# Nanobody variants against an archaeal YgiT-type zinc finger protein

The target is a YgiT-type zinc finger protein from Archaea: MKEILVSLLQKNRKNNFLKNKVEFRCKCGYSNKISYLDFFSGGDFRIGQPIPTLSPFISESVYDETINVTPLYLSRKCPVCGEEITAVFPLSLENLISILQSQPPDPQMYG

The starting nanobody, numbered sequentially along its chain: QVQLVESGGGMVQPGGSLRLSCAASGFTFSDYDMSWVRRAPGKGPEWVSTISGSDDDTNYADSVKGRFTISRDNAKNTLYLQMNSLKPEDTALYYCAAHRWSTTEVHWGQGTQVTVSS

A model of the two together, with the target as the first chain:
């Protein structure tokens, strides 16, 4: 799973979607923001346990089908106080992959 | 080899303004996030503000929001803190710090004193 995500990130590294920010906030008050791309660029992010979630459907059964929602984490030490800060990525693994796969091909690949 | 040298501190009356500078050398300045941290007499370090190296995005402690403005000039390898509407509680030794998201290493200057008193 990490290999698939890393490959998609490399293909999309110029995409403005990956310029969106994740906030890291320490209990001491320190705050910083990093890009989505930077969140994953070190390779030491963590993939959490998949959480089965009911998928609403209008047609037959609104709550009979489940989908997985898999959280993504990154931990760093605060540069001010040294305590560990853990941020949760704002999208699930499944949503992130879906968004990255729906992007148009890199224009440089058509040249 | 890494050096951070703060300047611009001094004595000022409440409501006054000061501009701090931090001259950096020995590293690629634009690769680093830069922070101001202050230490008041008898207290531990207090984070003031951070500016990102990648896009100059800024964050402030609640105690200084609306009064202080962090900025950087990558061409001059210099970090700034514009301090307006100064209060006696802003009296502290102000340090600049350089840090990168990809490492745990933090580089500190020696500090510059700001004293706000009637």
């Amino acid at each position: 799973m990490k290999e698939i995500l890393v490959s998609l990130l490399q293909k999309n590294r110029k995409n403005n979607f990956l310029k969106n920010k994740v906030e890291f906030r320490c209990k001491c008050g320190y705050s910083n923001k990093i890009s989505y791309l930077d969140f994953f660029s070190g390779g030491d992010f963590r993939i959490g346990q998949p959480i089965p979630t009911l998928s609403p459907f209008i047609s037959e059964s609104v709550y009979d089908e489940t989908i997985n929602v898999t959280p993504l984490y990154l931990s760093r030490k605060c540069p001010v106080c040294g305590e560990e800060i853990t941020a949760v990525f704002p999208l699930s693994l499944e949503n992130l992959i879906s968004i990255l796969q729906s992007q148009p091909p890199d224009p440089q690949m058509y040249g | 080899q890494v050096q951070l040298v703060e300047s611009g501190g001094g004595m000022v009356q409440p409501g006054g303004s000061l501009r701090l500078s931090c001259a950096a050398s020995g590293f690629t300045f634009s690769d680093y996030d830069m922070s101001w941290v202050r230490r008041a007499p008898g207290k531990g370090p207090e984070w003031v503000s951070t500016i990102s190296g990648s896009d100059d995005d800024t964050n402030y402690a609640d105690s200084v929001k609306g009064r202080f403005t962090i900025s950087r000039d990558n061409a001059k390898n210099t970090l700034y803190l514009q301090m307006n509407s100064l209060k006696p509680e802003d009296t502290a030794l102000y340090y600049c710090a350089a840090h990168r998201w990809s490492t745990t290493e933090v580089h500190w200057g020696q500090g510059t004193q700001v004293t706000v008193s009637s």

All structures and outcomes here come from computer prediction, and no binding has been measured.

## S52N and W101F

Q: If S52N and W101F go into the binder, is the complex more or less stable?

A: More stable, by prediction, so this design becomes the baseline. In CDR2, Ser52 has no steady partner, whereas Asn52 hydrogen-bonds to the backbone of target Lys33. In CDR3, Phe101 keeps tryptophan's packing against target Phe24, Ile34, Leu74 and Arg76, and its backbone hydrogen bond to Arg76. This comparison cannot divide the credit.

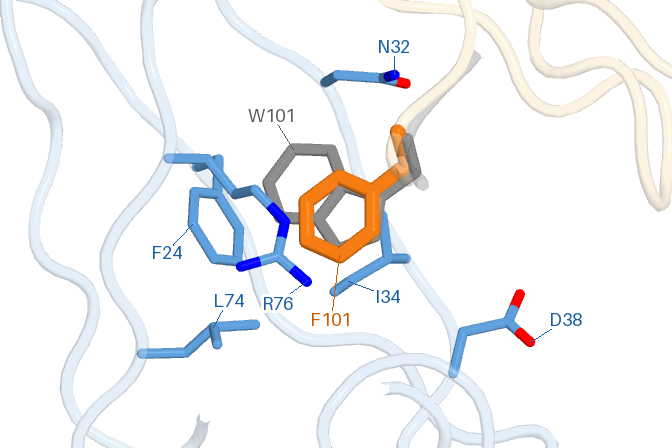
W101F, old side chain gray and new orange, with target residues including Phe24, Ile34, Leu74 and Arg76 in blue. Throughout, dashed lines are the polar contacts of just the one model drawn; the description keeps to bonds found in a majority of the models.

## S35K

Q: Would we regret ordering S35K?

A: Probably; predicted binding is far worse. Ser35 in CDR1 only grazes target Tyr30, and with lysine the binder cannot be placed reliably. A long, charged side chain may not fit here.

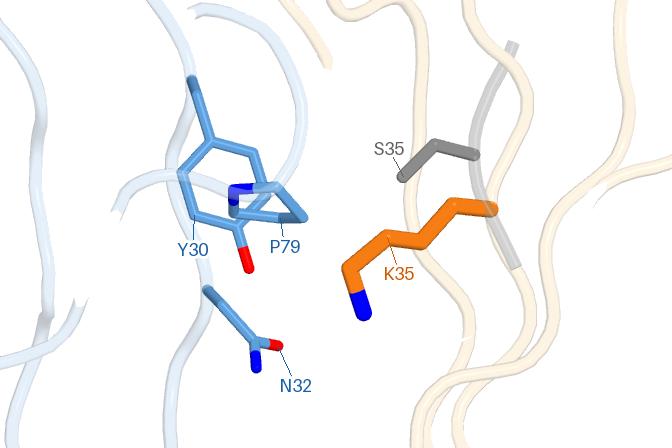
S35K with target Tyr30, Asn32 and Pro79.

## D57G and F101H

Q: Quick check on D57G with F101H: gain, loss, or wash?

A: A large predicted loss, with no dependable pose. Glycine cannot keep the salt bridge from Asp57 in CDR2 to target Lys21, and histidine offers a more polar ring to Phe101's largely hydrophobic patch. Either could be responsible.

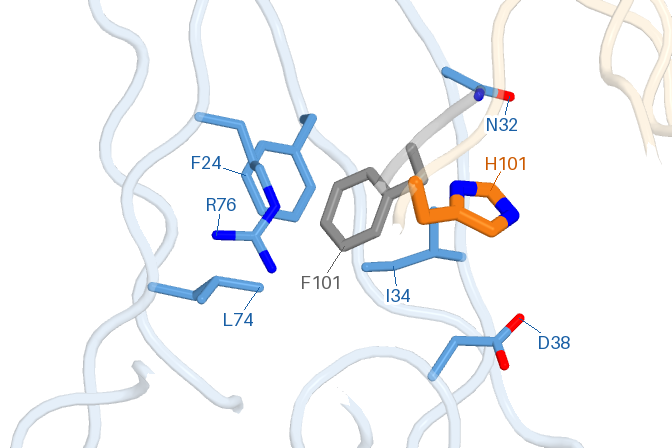
F101H with target Phe24, Ile34, Leu74 and Arg76.

## N52V

Q: Does N52V make the complex more or less stable?

A: Less stable in the model, and the pose is uncertain. Valine's side chain cannot hydrogen-bond to the backbone of target Lys33, which suggests that asparagine's polar amide matters.

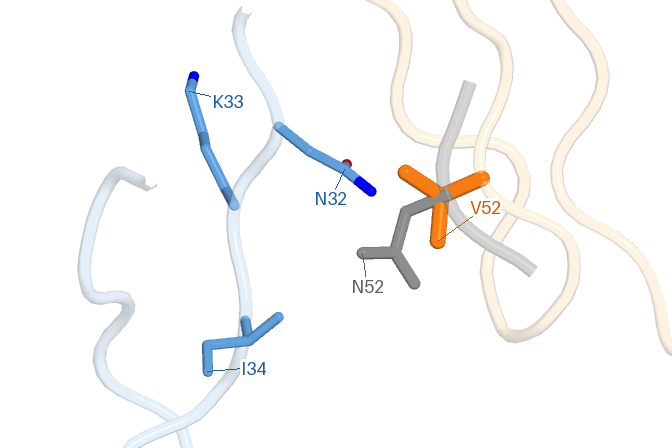
N52V with target Asn32, Lys33 and Ile34.

## D55N

Q: Is D55N an order we would regret?

A: Probably; computed binding gets worse. Asp55 in CDR2 forms a salt bridge with target Lys21, while Asn55 merely rests against it, as binder Asp57 now also does. With shape nearly unchanged, the missing charge is the likely cause.

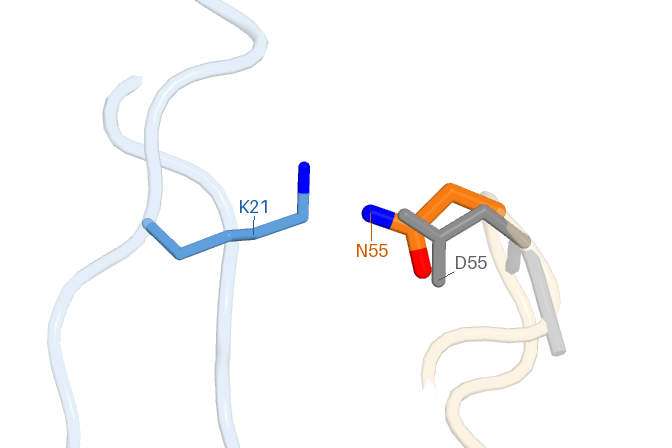
D55N with target Lys21.

## N52D and T104W

Q: N52D with T104W: gain, loss, or wash?

A: A large computed loss, leaving no trustworthy pose. Aspartate lacks the amide that Asn52 offers the backbone of target Lys33, and tryptophan adds bulk where Thr104 in CDR3 meets target Lys77. Their effects cannot be separated.

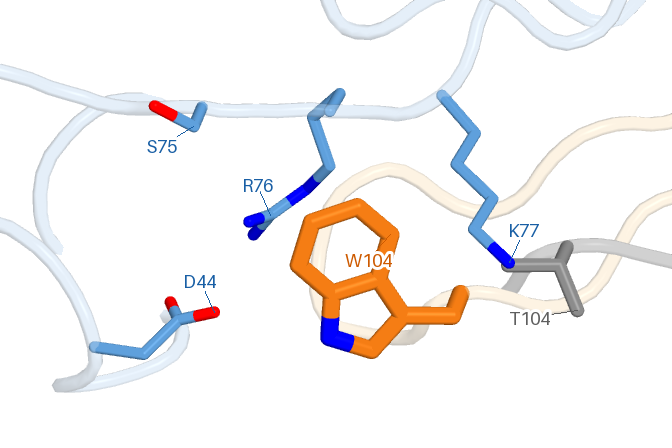
T104W with target Asp44, Ser75, Arg76 and Lys77.

## V106T

Q: With V106T, is the complex more or less stable?

A: About equally stable, by prediction, and the baseline keeps valine. Both side chains at this CDR3 position lie against target Pro79, so their similar shape may suffice. A new contact between binder Trp108 and target Val80 brings no evident benefit.

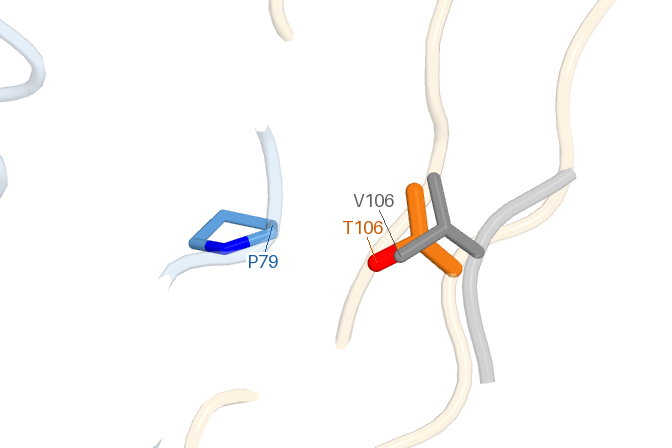
V106T with target Pro79.

## D33L

Q: Would we be sorry to have ordered D33L?

A: Probably; modelled binding is much worse, with no reliable placement. Asp33 in CDR1 hydrogen-bonds to target Asn32. Leucine's side chain cannot, and may leave that polar partner unsatisfied.

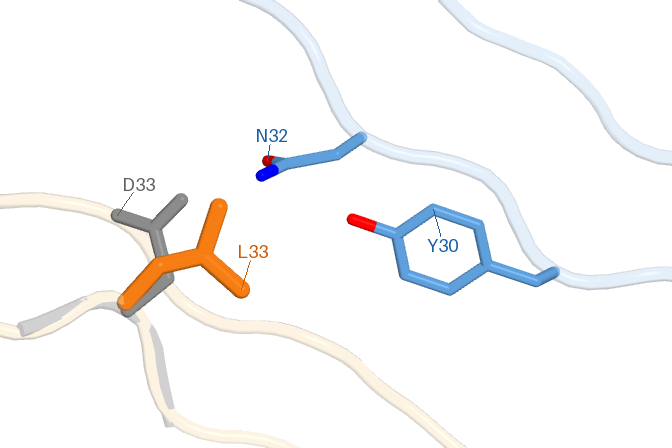
D33L laid onto the earlier design's pose, with target Tyr30 and Asn32.

## T50L and D57W

Q: Is T50L with D57W a gain, a loss, or a wash?

A: A predicted loss, with the pose in doubt. Thr50 in CDR2 brushes target Tyr30, Ser31 and Asn32, which leucine might crowd. Tryptophan gives up Asp57's salt bridge to target Lys21. Neither replacement is tested alone.

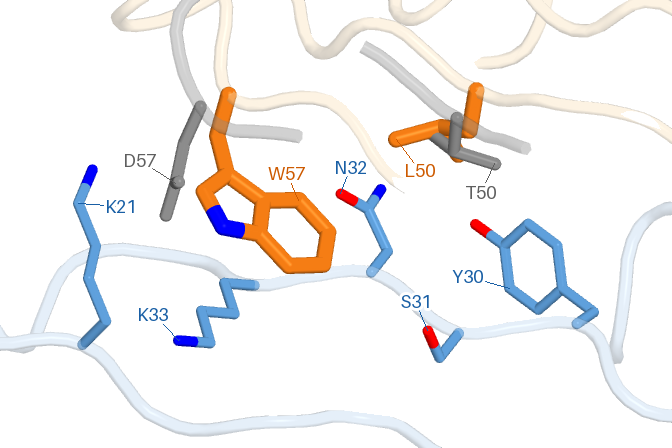
T50L and D57W with target Lys21, Tyr30, Ser31, Asn32 and Lys33.

## S54G

Q: If S54G goes in, is the complex more or less stable?

A: About equally stable in the model, so serine stays. Ser54 in CDR2 scarcely reaches target Asp38 and glycine has no lasting contact, so there seems little to lose.

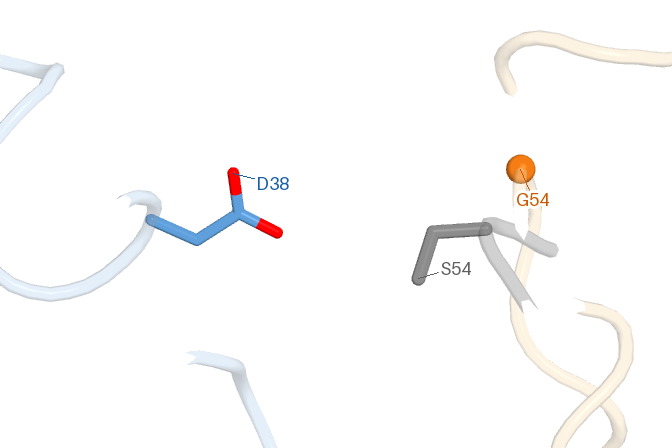
S54G with target Asp38.

## D55S

Q: Would we regret ordering D55S?

A: Probably; binding is expected to weaken. The salt bridge to target Lys21 disappears and serine finds no steady partner. Two neutral replacements now point to the value of negative charge here.

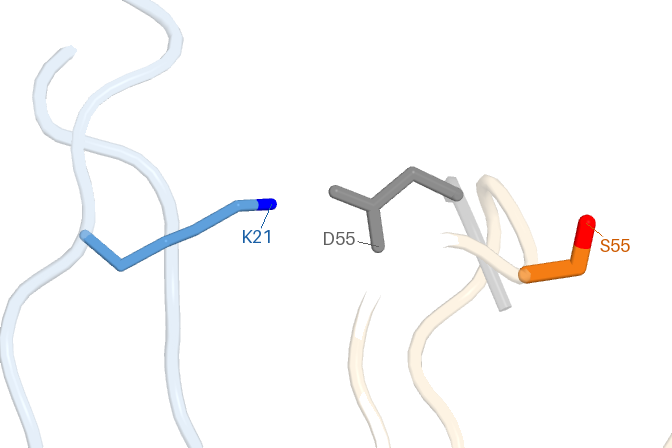
D55S with target Lys21.

## T104D

Q: Quick check on T104D: gain, loss, or wash?

A: A predicted gain, and it joins the baseline. Asp104 keeps threonine's packing against target Lys77 and adds a hydrogen bond to that residue's backbone. The bond plausibly explains the gain, and a negative charge may also suit target Arg76 and Lys77.

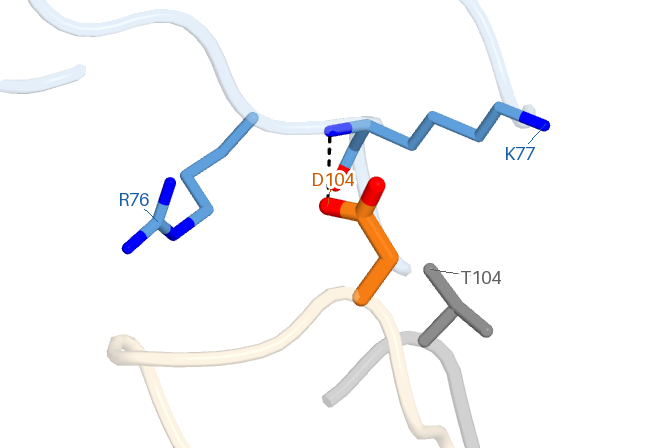
T104D with target Arg76 and Lys77.

## V106P

Q: Does V106P leave the complex more or less stable?

A: Less stable, as computed. Proline still touches target Pro79, but binder Asp104 loses its hydrogen bond to target Lys77. Proline's constrained backbone may shift the loop.

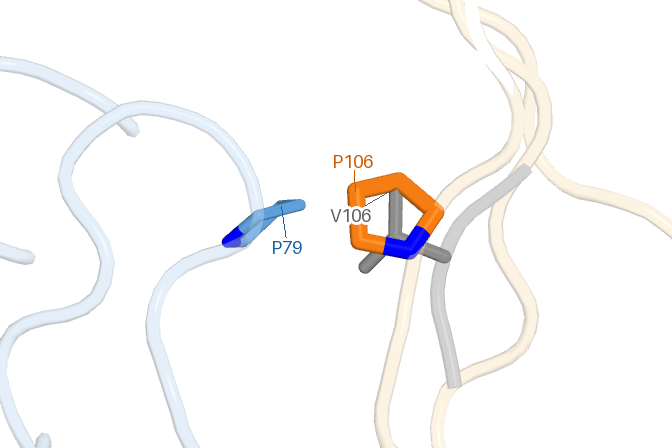
V106P with target Pro79.

## T103Q and V106Y

Q: Is T103Q with V106Y an order we would regret?

A: Probably; predicted binding gets worse. In CDR3, Thr103 has no steady partner, while Gln103 skims target Gly42 and Arg76. Tyr106 still meets target Pro79, and adds packing against Lys77 and a hydrogen bond to its backbone.

Elsewhere, binder Asn52 gains a bond to target Asn32, and binder Phe101 trades target Leu74 for Tyr30. Binder Trp47 loses target Gly29, and binder Asn59 its bond to target Ser31. This reshuffling singles out no cause.

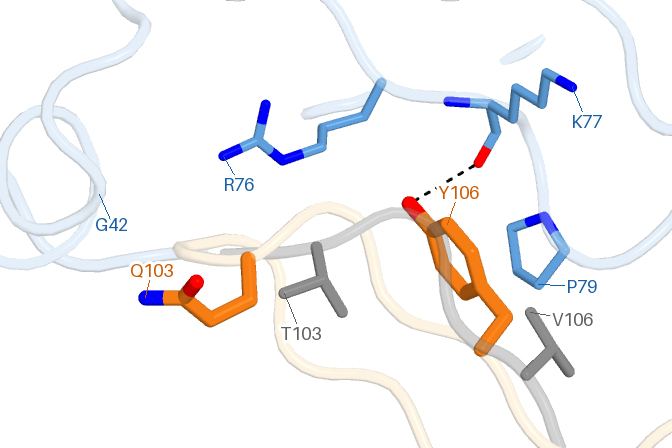
T103Q and V106Y with target Gly42, Arg76, Lys77 and Pro79.

## S35N

Q: S35N: gain, loss, or wash?

A: A large predicted gain, carried into the baseline. Like serine, Asn35 only grazes target Tyr30, so its own contacts do not explain the result. Binder Asn52 gains a hydrogen bond to target Asn32, and binder Asp104 now leans on target Arg76. Meanwhile, binder Asn59 loses its bond to target Ser31, and binder His99 leaves target Tyr30. Asparagine may help by repositioning its neighbours.

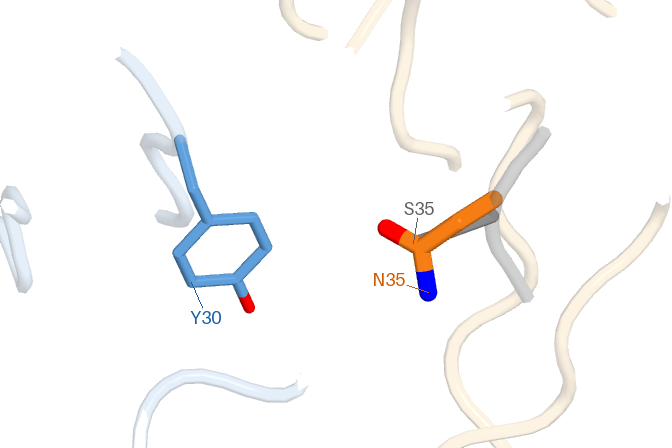
S35N with target Tyr30.

## F101W

Q: If F101W restores the starting tryptophan, is the complex more or less stable?

A: Less stable, by prediction. Trp101 retains contact with target Phe24, Ile34 and Arg76, including the backbone hydrogen bond, but loses Leu74. Tryptophan does reach Leu74 in the starting design, so that loss is a doubtful explanation. The smaller ring may simply fit better.

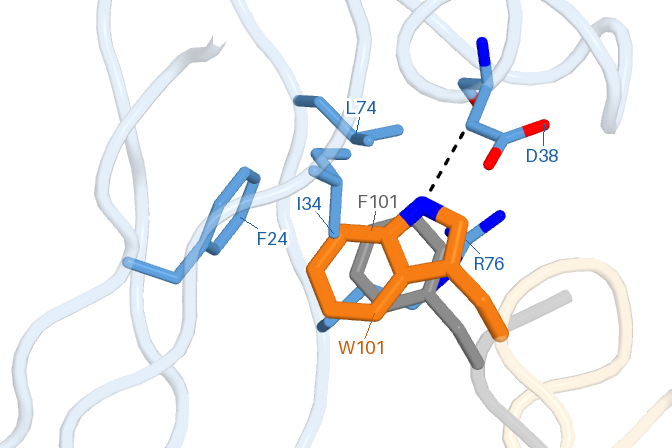
F101W with target Phe24, Ile34, Leu74 and Arg76.

## R100K and F101W

Q: Would we regret ordering R100K with F101W?

A: Probably; modelled binding is far worse. Neither Arg100 nor Lys100 in CDR3 steadily touches the target, and Trp101 keeps phenylalanine's contacts, but binder Asn52 loses its bond to target Asn32. Since F101W alone costs less, R100K appears to add harm, perhaps by altering the loop's shape.

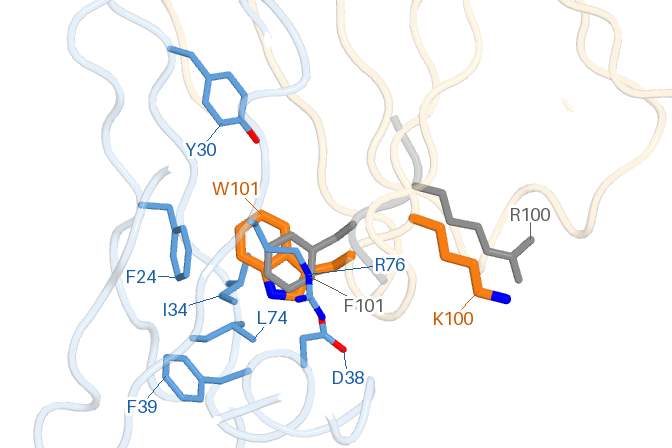
R100K and F101W with target Phe24, Tyr30, Ile34, Leu74 and Arg76.

## What this target wants

The best design carries S35N, S52N, W101F and T104D. It has a confidently modelled interface and is predicted to bind far better than the start.

Its sequence: QVQLVESGGGMVQPGGSLRLSCAASGFTFSDYDMNWVRRAPGKGPEWVSTINGSDDDTNYADSVKGRFTISRDNAKNTLYLQMNSLKPEDTALYYCAAHRFSTDEVHWGQGTQVTVSS

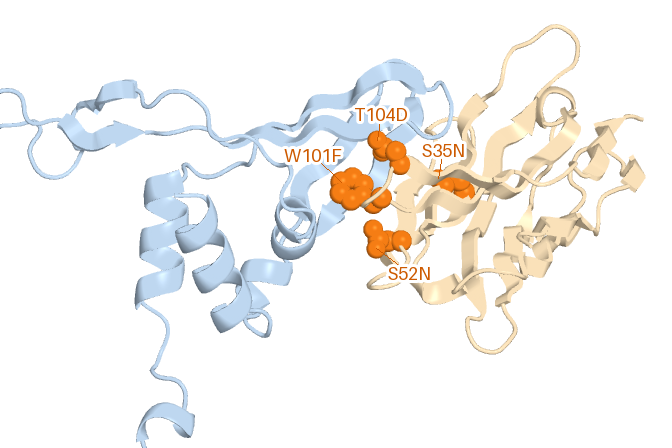
The whole final complex, target pale blue and binder pale orange, with side chains that differ from the start as orange spheres.

The predictions favor an aromatic ring at binder position 101, phenylalanine over tryptophan, against target Phe24, Ile34, Leu74 and Arg76. Binder His99 and Val106 cover target Pro79, with threonine tolerated at 106. Framework Val37, Pro45 and Trp47, never varied here, meet target Val80.

Among polar binder residues, they favor Asp33 and Asn52 for hydrogen bonds to target Asn32 and the Lys33 backbone, and Asp104 for the backbone of target Lys77. Target Lys21 calls for negative charge at binder position 55, and possibly 57. Binder Asn35 is strongly preferred despite little direct contact.

In the binder, the predictions argue against lysine at 35, leucine at 33, valine at 52, neutral residues at 55 and proline at 106, and they suggest leaving Arg100 alone.